# Side-chain changes in a minibinder against a Caulobacter DUF2007 protein

The target is a DUF2007 domain-containing protein from Caulobacter. Its site centres on a β-strand that pairs with the second strand of a 74-residue minibinder, with nearby side chains meeting the binder's first helix and third strand.

Target sequence: MVPTAAETEVRLAGPEEADRFSRFLQGFLSANGFPFVIVHDTPEFLGQLRRVVFEDVCLSRKFASEWVNQRGTAGTA

Starting binder: GLRIRVLQEVSPRIRRRVIRQVKRRLRNMRPYLRANPGRYLVYNALPDPNAPSGYRLYRAEVEVSPGFEADLNQ

Folding the sequences together gives this model.
Amino acid sequence: MVPTAAETEVRLAGPEEADRFSRFLQGFLSANGFPFVIVHDTPEFLGQLRRVVFEDVCLSRKFASEWVNQRGTAGTA
Amino acid sequence: GLRIRVLQEVSPRIRRRVIRQVKRRLRNMRPYLRANPGRYLVYNALPDPNAPSGYRLYRAEVEVSPGFEADLNQ
């Protein structure tokens, strides 16, 4: 139920990757019909972990796959 | 409680529409919000005839604390 379906954890290596995350998320939303999404802000000691939650698990899985893929295709880091 | 702050400068009418829609959509996520209080960044779109896609994306900061469900019903 609660821990399932719609959540994706994203690790961000620093401010540059956080900015890339923001741009990627906005593009993803535009490309997928503007689904509703919330991003849980993780405690400051980790600072770099975000939980992305869509209403639909299929979108969460698609987002996770595309984020990982763009990170590999964009090169390092 | 539930606090919603729209992060872009918008007219009061647009701000109210964004907040209303965010509240409506958050109802679908109540179980998750109950288990995970805290601060969220929320992305939500509204129809905008001036936008090429017909929609404009808005960002809002949402703070969720105990009692938030009463605020969702308002």
């Amino acid at each position: 139920m609660v821990p399932t379906a719609a959540e994706t954890e994203v690790r961000l290596a620093g401010p540059e990757e956080a900015d890339r995350f923001s741009r990627f998320l906005q593009g993803f939303l535009s490309a997928n019909g503007f689904p509703f999404v919330i991003v849980h802000d993780t405690p400051e000691f980790l600072g770099q972990l975000r939980r992305v939650v869509f209403e639909d698990v299929c979108l969460s899985r698609k987002f996770a796959s595309e984020w990982v893929n763009q990170r590999g295709t964009a090169g390092t880091a | 409680g539930l606090r919603i702050r729209v992060l872009q400068e918008v007219s009061p009418r647009i701000r109210r529409r964004v907040i209303r829609q965010v509240k409506r959509r958050l109802r679908n996520m109540r179980p998750y919000l109950r288990a995970n209080p805290g601060r969220y960044l929320v992305y939500n779109a509204l129809p905008d005839p001036n936008a090429p896609s017909g929609y404009r994306l808005y960002r809002a900061e949402v703070e969720v604390s105990p009692g938030f469900e009463a605020d969702l019903n308002q």

All complexes here are computed models, and the outcomes are predicted from them rather than measured. Each candidate is built on the running best, initially the starting binder, and compared with it.

## R25P and R59H

Binder R25, in the first helix, lies against target F36 and forms a salt bridge with target E55; R59, in the third strand, only grazes target Q26. With R25P and R59H together, predicted affinity falls sharply. P25 still meets F36 but loses the salt bridge, and H59 has no lasting contact. Lost charge pairing and proline's disruption of helices are plausible causes, though the changes are not separated.

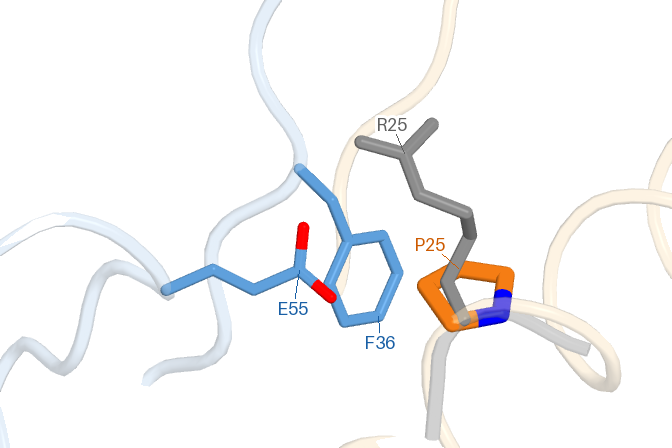
R25P beside target F36 and E55, with the old side chain gray, the new one orange and target residues blue. Throughout, dashed lines are the polar contacts of just the one model drawn; the description keeps to bonds found in a majority of the models.

## L41E

L41, in the binder's second strand, shares a backbone hydrogen bond with target V39. L41E is predicted to be tolerated, without gain, and is not kept. The bond persists, presumably because it needs no particular side chain.

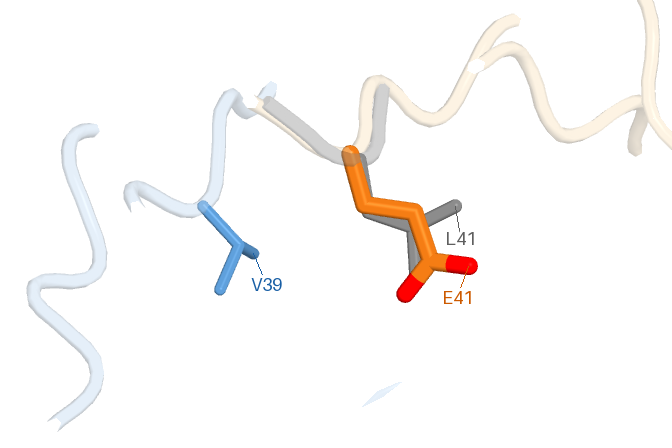
L41E beside target V39.

## N36Y

Binder loop residue N36 brushes target H40 and R51. N36Y leaves predicted affinity about level and is set aside. The tyrosine only skims target E7 and H40, and a new hydrogen bond from the binder's P37 backbone to H40 brings no evident benefit.

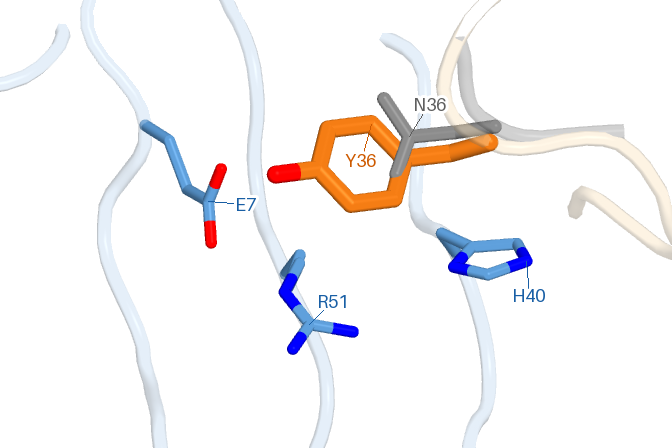
N36Y with target E7, H40 and R51.

## L33F and L41S

This candidate pairs L33F, at a first-helix position in light contact with target I38, with L41S, where the backbone bonds to target V39. It is a poorer predicted binder. F33 settles against I38 and S41 keeps the bond, but binder L26 leaves target F36, N28 loses its hydrogen bond to target E55, and Y32 stops packing against target E7. The larger ring may displace the helix, or serine may support the strand less well.

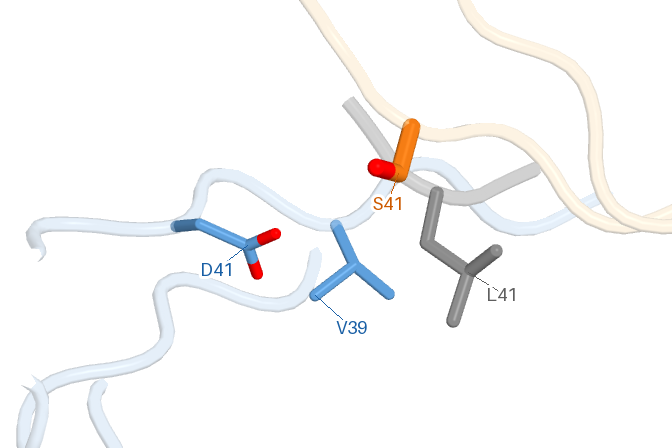
L41S with target V39 and D41.

## N73E

N73, in the binder's second helix, makes no consistent contact with the target. N73E comes out even in the prediction and is not adopted. The glutamate also stays clear of the target, which probably explains the indifference.

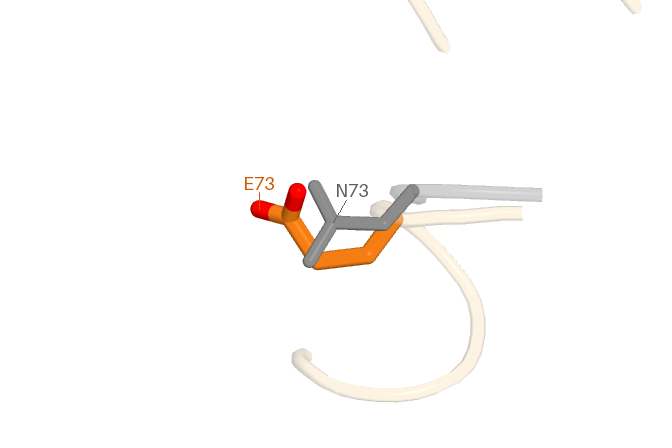
N73E, with no target residue near enough to draw.

## R25M

R25M replaces the binder arginine that touches target F36 and pairs with target E55. The candidate is predicted to bind worse. Methionine retains the F36 contact without the salt bridge, while binder L26 and M29 come off F36 and Y32 loses its hydrogen bond to target E7. The charge pair may help position the whole helix.

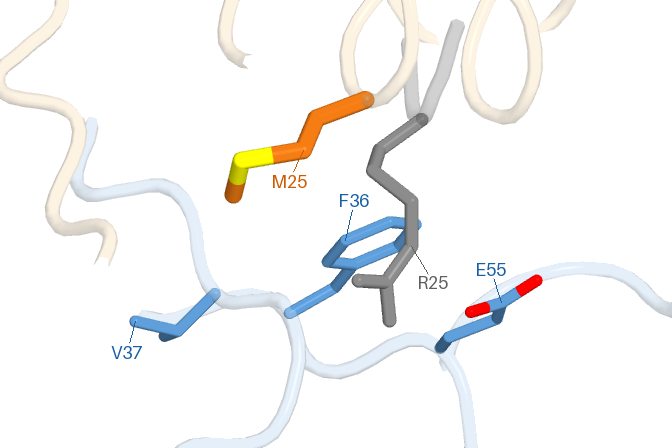
R25M with target F36, V37 and E55.

## Y40W

Y40, in the binder's second strand, rests against target I38, V39 and H40. Y40W comes out behind in the prediction. Tryptophan keeps those contacts and reaches target V53, but the binder loses N28's bond to target E55 and Y32's packing against target E7. The bulkier ring may crowd the neighbouring helix.

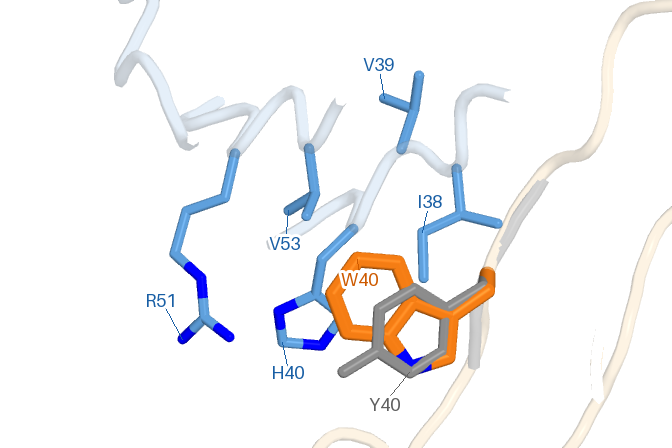
Y40W among target I38, V39, H40, R51 and V53.

## Y55R

Y55, in the binder's third strand, leans on target F34. Predicted affinity rises with Y55R, and this candidate becomes the running best. Arginine also lies against F34; elsewhere, the binder's P37 backbone gains a hydrogen bond to target H40 and N28 loses its bond to target E55. A cation can interact favorably with an aromatic ring, but the contacts do not clearly explain the gain.

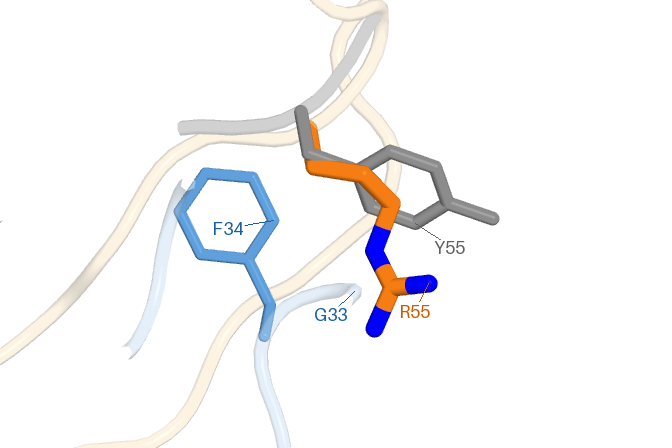
Y55R beside target G33 and F34.

## R25V and R39A

R25V alters the helix residue contacting target F36 and E55, while R39A alters a second-strand residue whose backbone bonds to target D41. The pair is predicted to be severely damaging. A39 preserves the backbone bond and V25 still touches F36, but the salt bridge disappears, binder L26 and M29 leave F36, and P37 loses its bond to target H40. The resemblance to R25M suggests position 25 contributes, without excluding R39A.

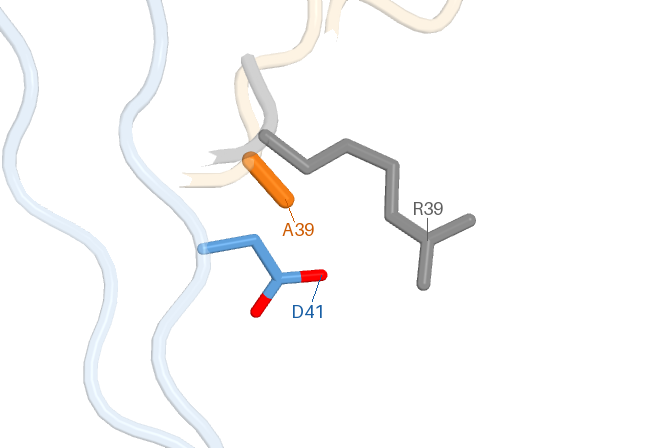
R39A beside target D41.

## R39E and Y40I

In the binder's second strand, R39 pairs with the backbone of target D41, and Y40 covers target I38, V39 and H40. Predicted affinity falls with R39E and Y40I. E39 loses the pairing and only grazes H40, I40 misses V39, and binder Y32 parts from target E7. Repulsion from D41 and loss of the broad ring could each contribute.

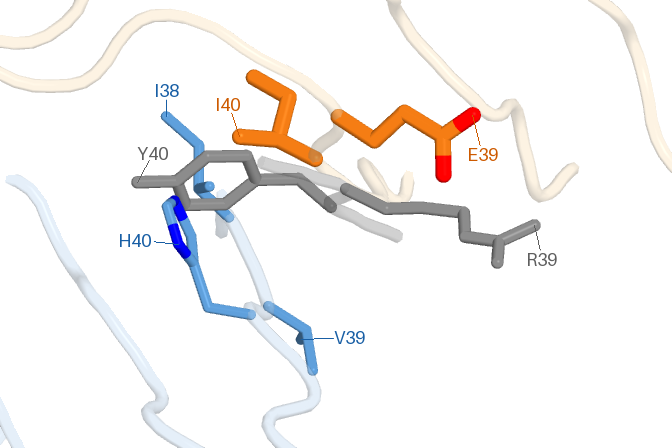
Y40I and R39E with target I38, V39 and H40.

## M29Y

In the running best, first-helix M29 sits against target F36, I38, V53 and E55. M29Y is predicted to bind better and is carried forward. Tyrosine keeps these contacts, adds target V2, and hydrogen-bonds to the backbones of V53 and E55. Binder N28 now makes a backbone bond with V2, and P31 meets target M1. The ring appears to fill a hydrophobic patch while its hydroxyl finds polar partners at the rim.

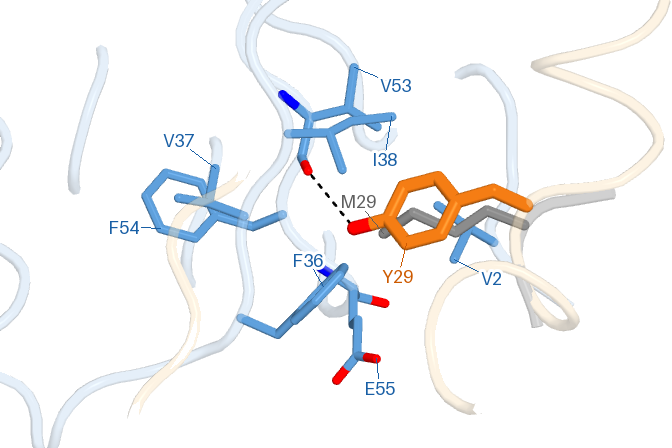
M29Y among target V2, F36, I38, V53 and E55.

## Y32H and N36Y

First-helix Y32 hydrogen-bonds to target E7 and lies against E7 and V53, while binder N36 lightly contacts target H40 and R51. Combining Y32H and N36Y gives a better predicted binder, and both changes join the running best. H32 touches target V2 and E7, hydrogen-bonding to E7 and the V2 backbone. Y36 rests on H40 and R51, and binder R39 gains a salt bridge to target D41. N36Y alone was neutral on the starting binder, so the gain may reflect Y32H or the new combination.

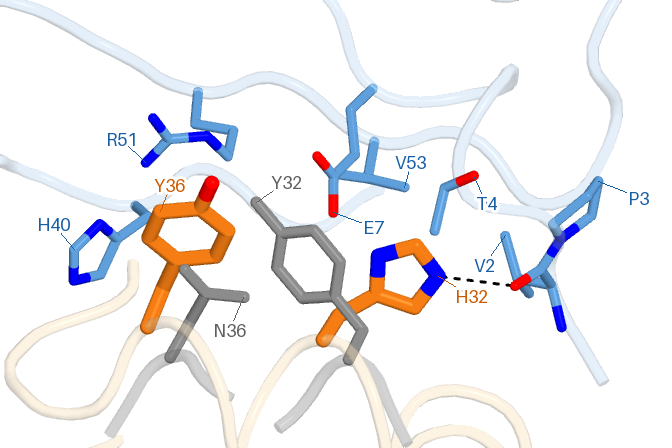
Y32H and N36Y with target V2, E7, H40, R51 and V53.

## L57D

L57, in the binder's third strand, contacts target L29 and F34. L57D is predicted to bind about as well and is not retained. Aspartate keeps only F34, and some packing elsewhere is lost, including binder R55 against F34. The leucine's contacts apparently contribute little.

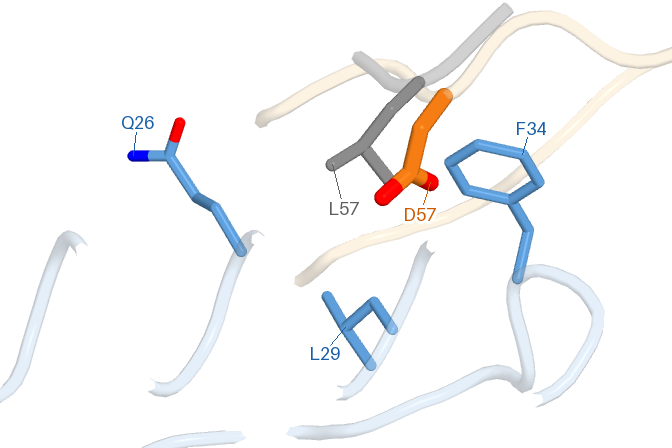
L57D with target Q26, L29 and F34.

## Y36R

Binder loop residue Y36 lies across target H40 and R51. With Y36R, predicted affinity hardly moves, so tyrosine stays. Arginine keeps both contacts and forms a salt bridge to target E7, but approaches the like-charged R51, while binder H32 gives up E7 and bonds to the backbone of target P3. These effects may cancel.

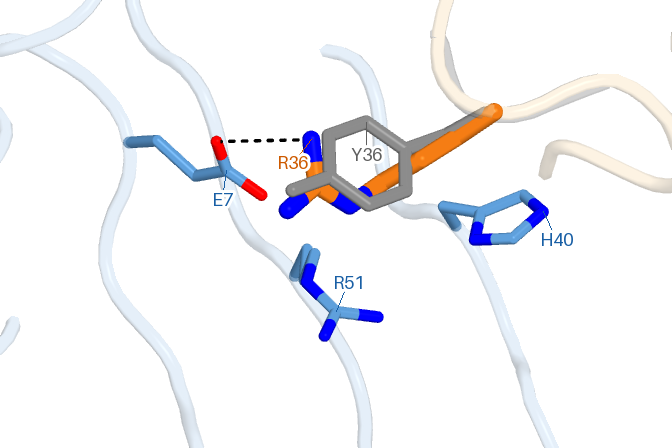
Y36R with target E7, H40 and R51.

## P31N and Y40Q

Binder P31, in the first helix, touches target M1, and Y40 spans target I38, V39 and H40. The candidate with P31N and Y40Q comes out far behind in the prediction. N31 has no stable contact, Q40 misses V39, and binder N28 and Y29 both lose target V2. Losing either the hold on the target's N-terminus or the aromatic cover of its strand could be responsible.

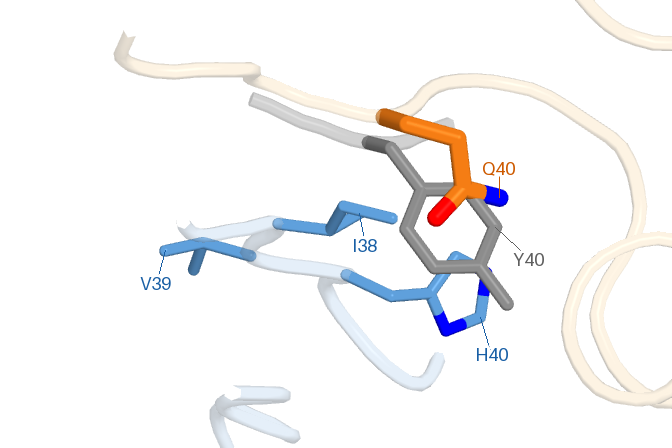
Y40Q with target I38, V39 and H40.

## S53W

Binder loop residue S53 makes only glancing contact with target F34. S53W is neutral in the prediction and is left out. Tryptophan engages F34 no more closely, suggesting that extra bulk finds little to fill here.

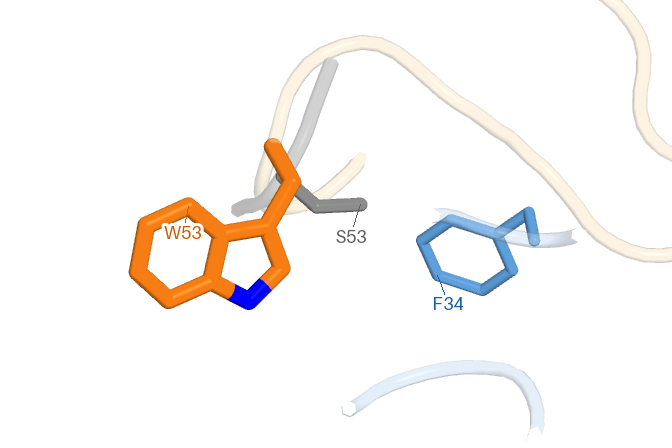
S53W beside target F34.

## Y29F

Y29F removes the hydroxyl from the binder tyrosine that bonds to the backbones of target V53 and E55 and also touches V2, F36 and I38. The change is predicted to be damaging. Phenylalanine keeps most of the packing and adds target F54, but those hydrogen bonds vanish, and binder positions 28, 29 and 32 all lose V2. The hydroxyl therefore seems central to tyrosine's advantage.

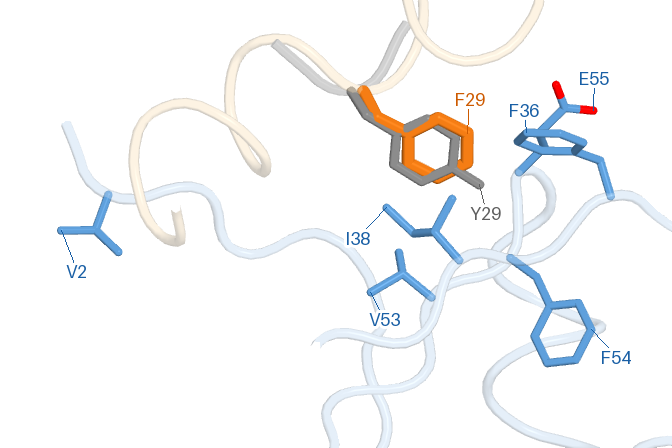
Y29F among target V2, F36, I38, V53, F54 and E55.

## R25V

Binder R25 still touches target F36 and pairs with target E55. R25V on its own yields a poorer predicted binder. Valine keeps F36 but not the salt bridge; binder N28 shifts from target V2 to F36 and E55, L26 leaves F36, and Y29 leaves V2. As with the other replacements here, losing the charge pair appears to unsettle the helix.

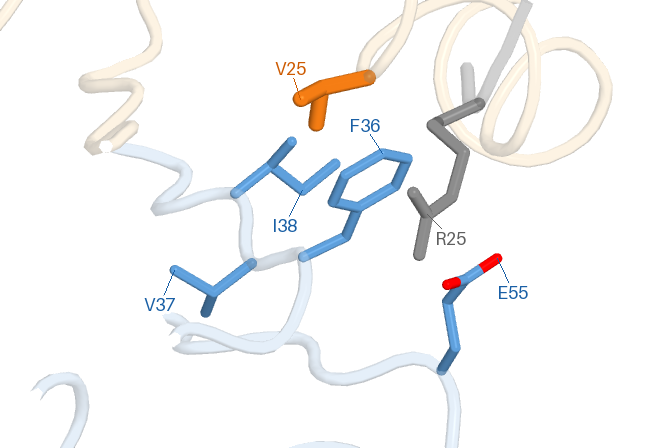
R25V with target F36, V37, I38 and E55.

## The resulting design

The best design overall carries M29Y, Y32H, N36Y and Y55R. It is predicted to bind far better than the starting binder, with a confidently modelled interface.

Final binder: GLRIRVLQEVSPRIRRRVIRQVKRRLRNYRPHLRAYPGRYLVYNALPDPNAPSGRRLYRAEVEVSPGFEADLNQ

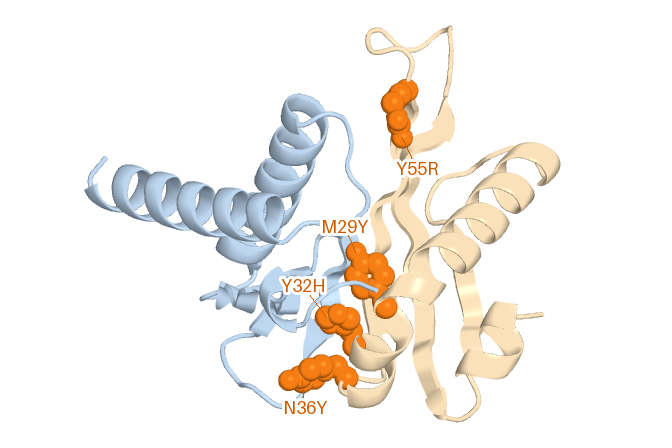
The final complex, with the target pale blue, the binder pale orange and side chains that differ from the start as orange spheres.

## What the target wants from a binder

The predictions favor a binder strand whose positions 39, 41 and 43 pair with the backbones of target D41, V39 and V37, beside a helix covering target F36, I38 and V53. On that helix they favor arginine at 25 to pair with target E55, and tyrosine at 29 for both its ring and its hydroxyl. Histidine at 32 with tyrosine at 36 is favored as a combination, as is keeping tyrosine at 40 over the target strand and placing arginine at 55 against target F34.

The single changes tried at binder positions 36, 41, 53, 57 and 73 make little predicted difference. The models argue against uncharged replacements at 25, phenylalanine at 29 and tryptophan at 40. Smaller residues at 40, alanine or glutamate at 39, P31N, and L33F with L41S also appear in poorer predicted binders, though only as paired changes.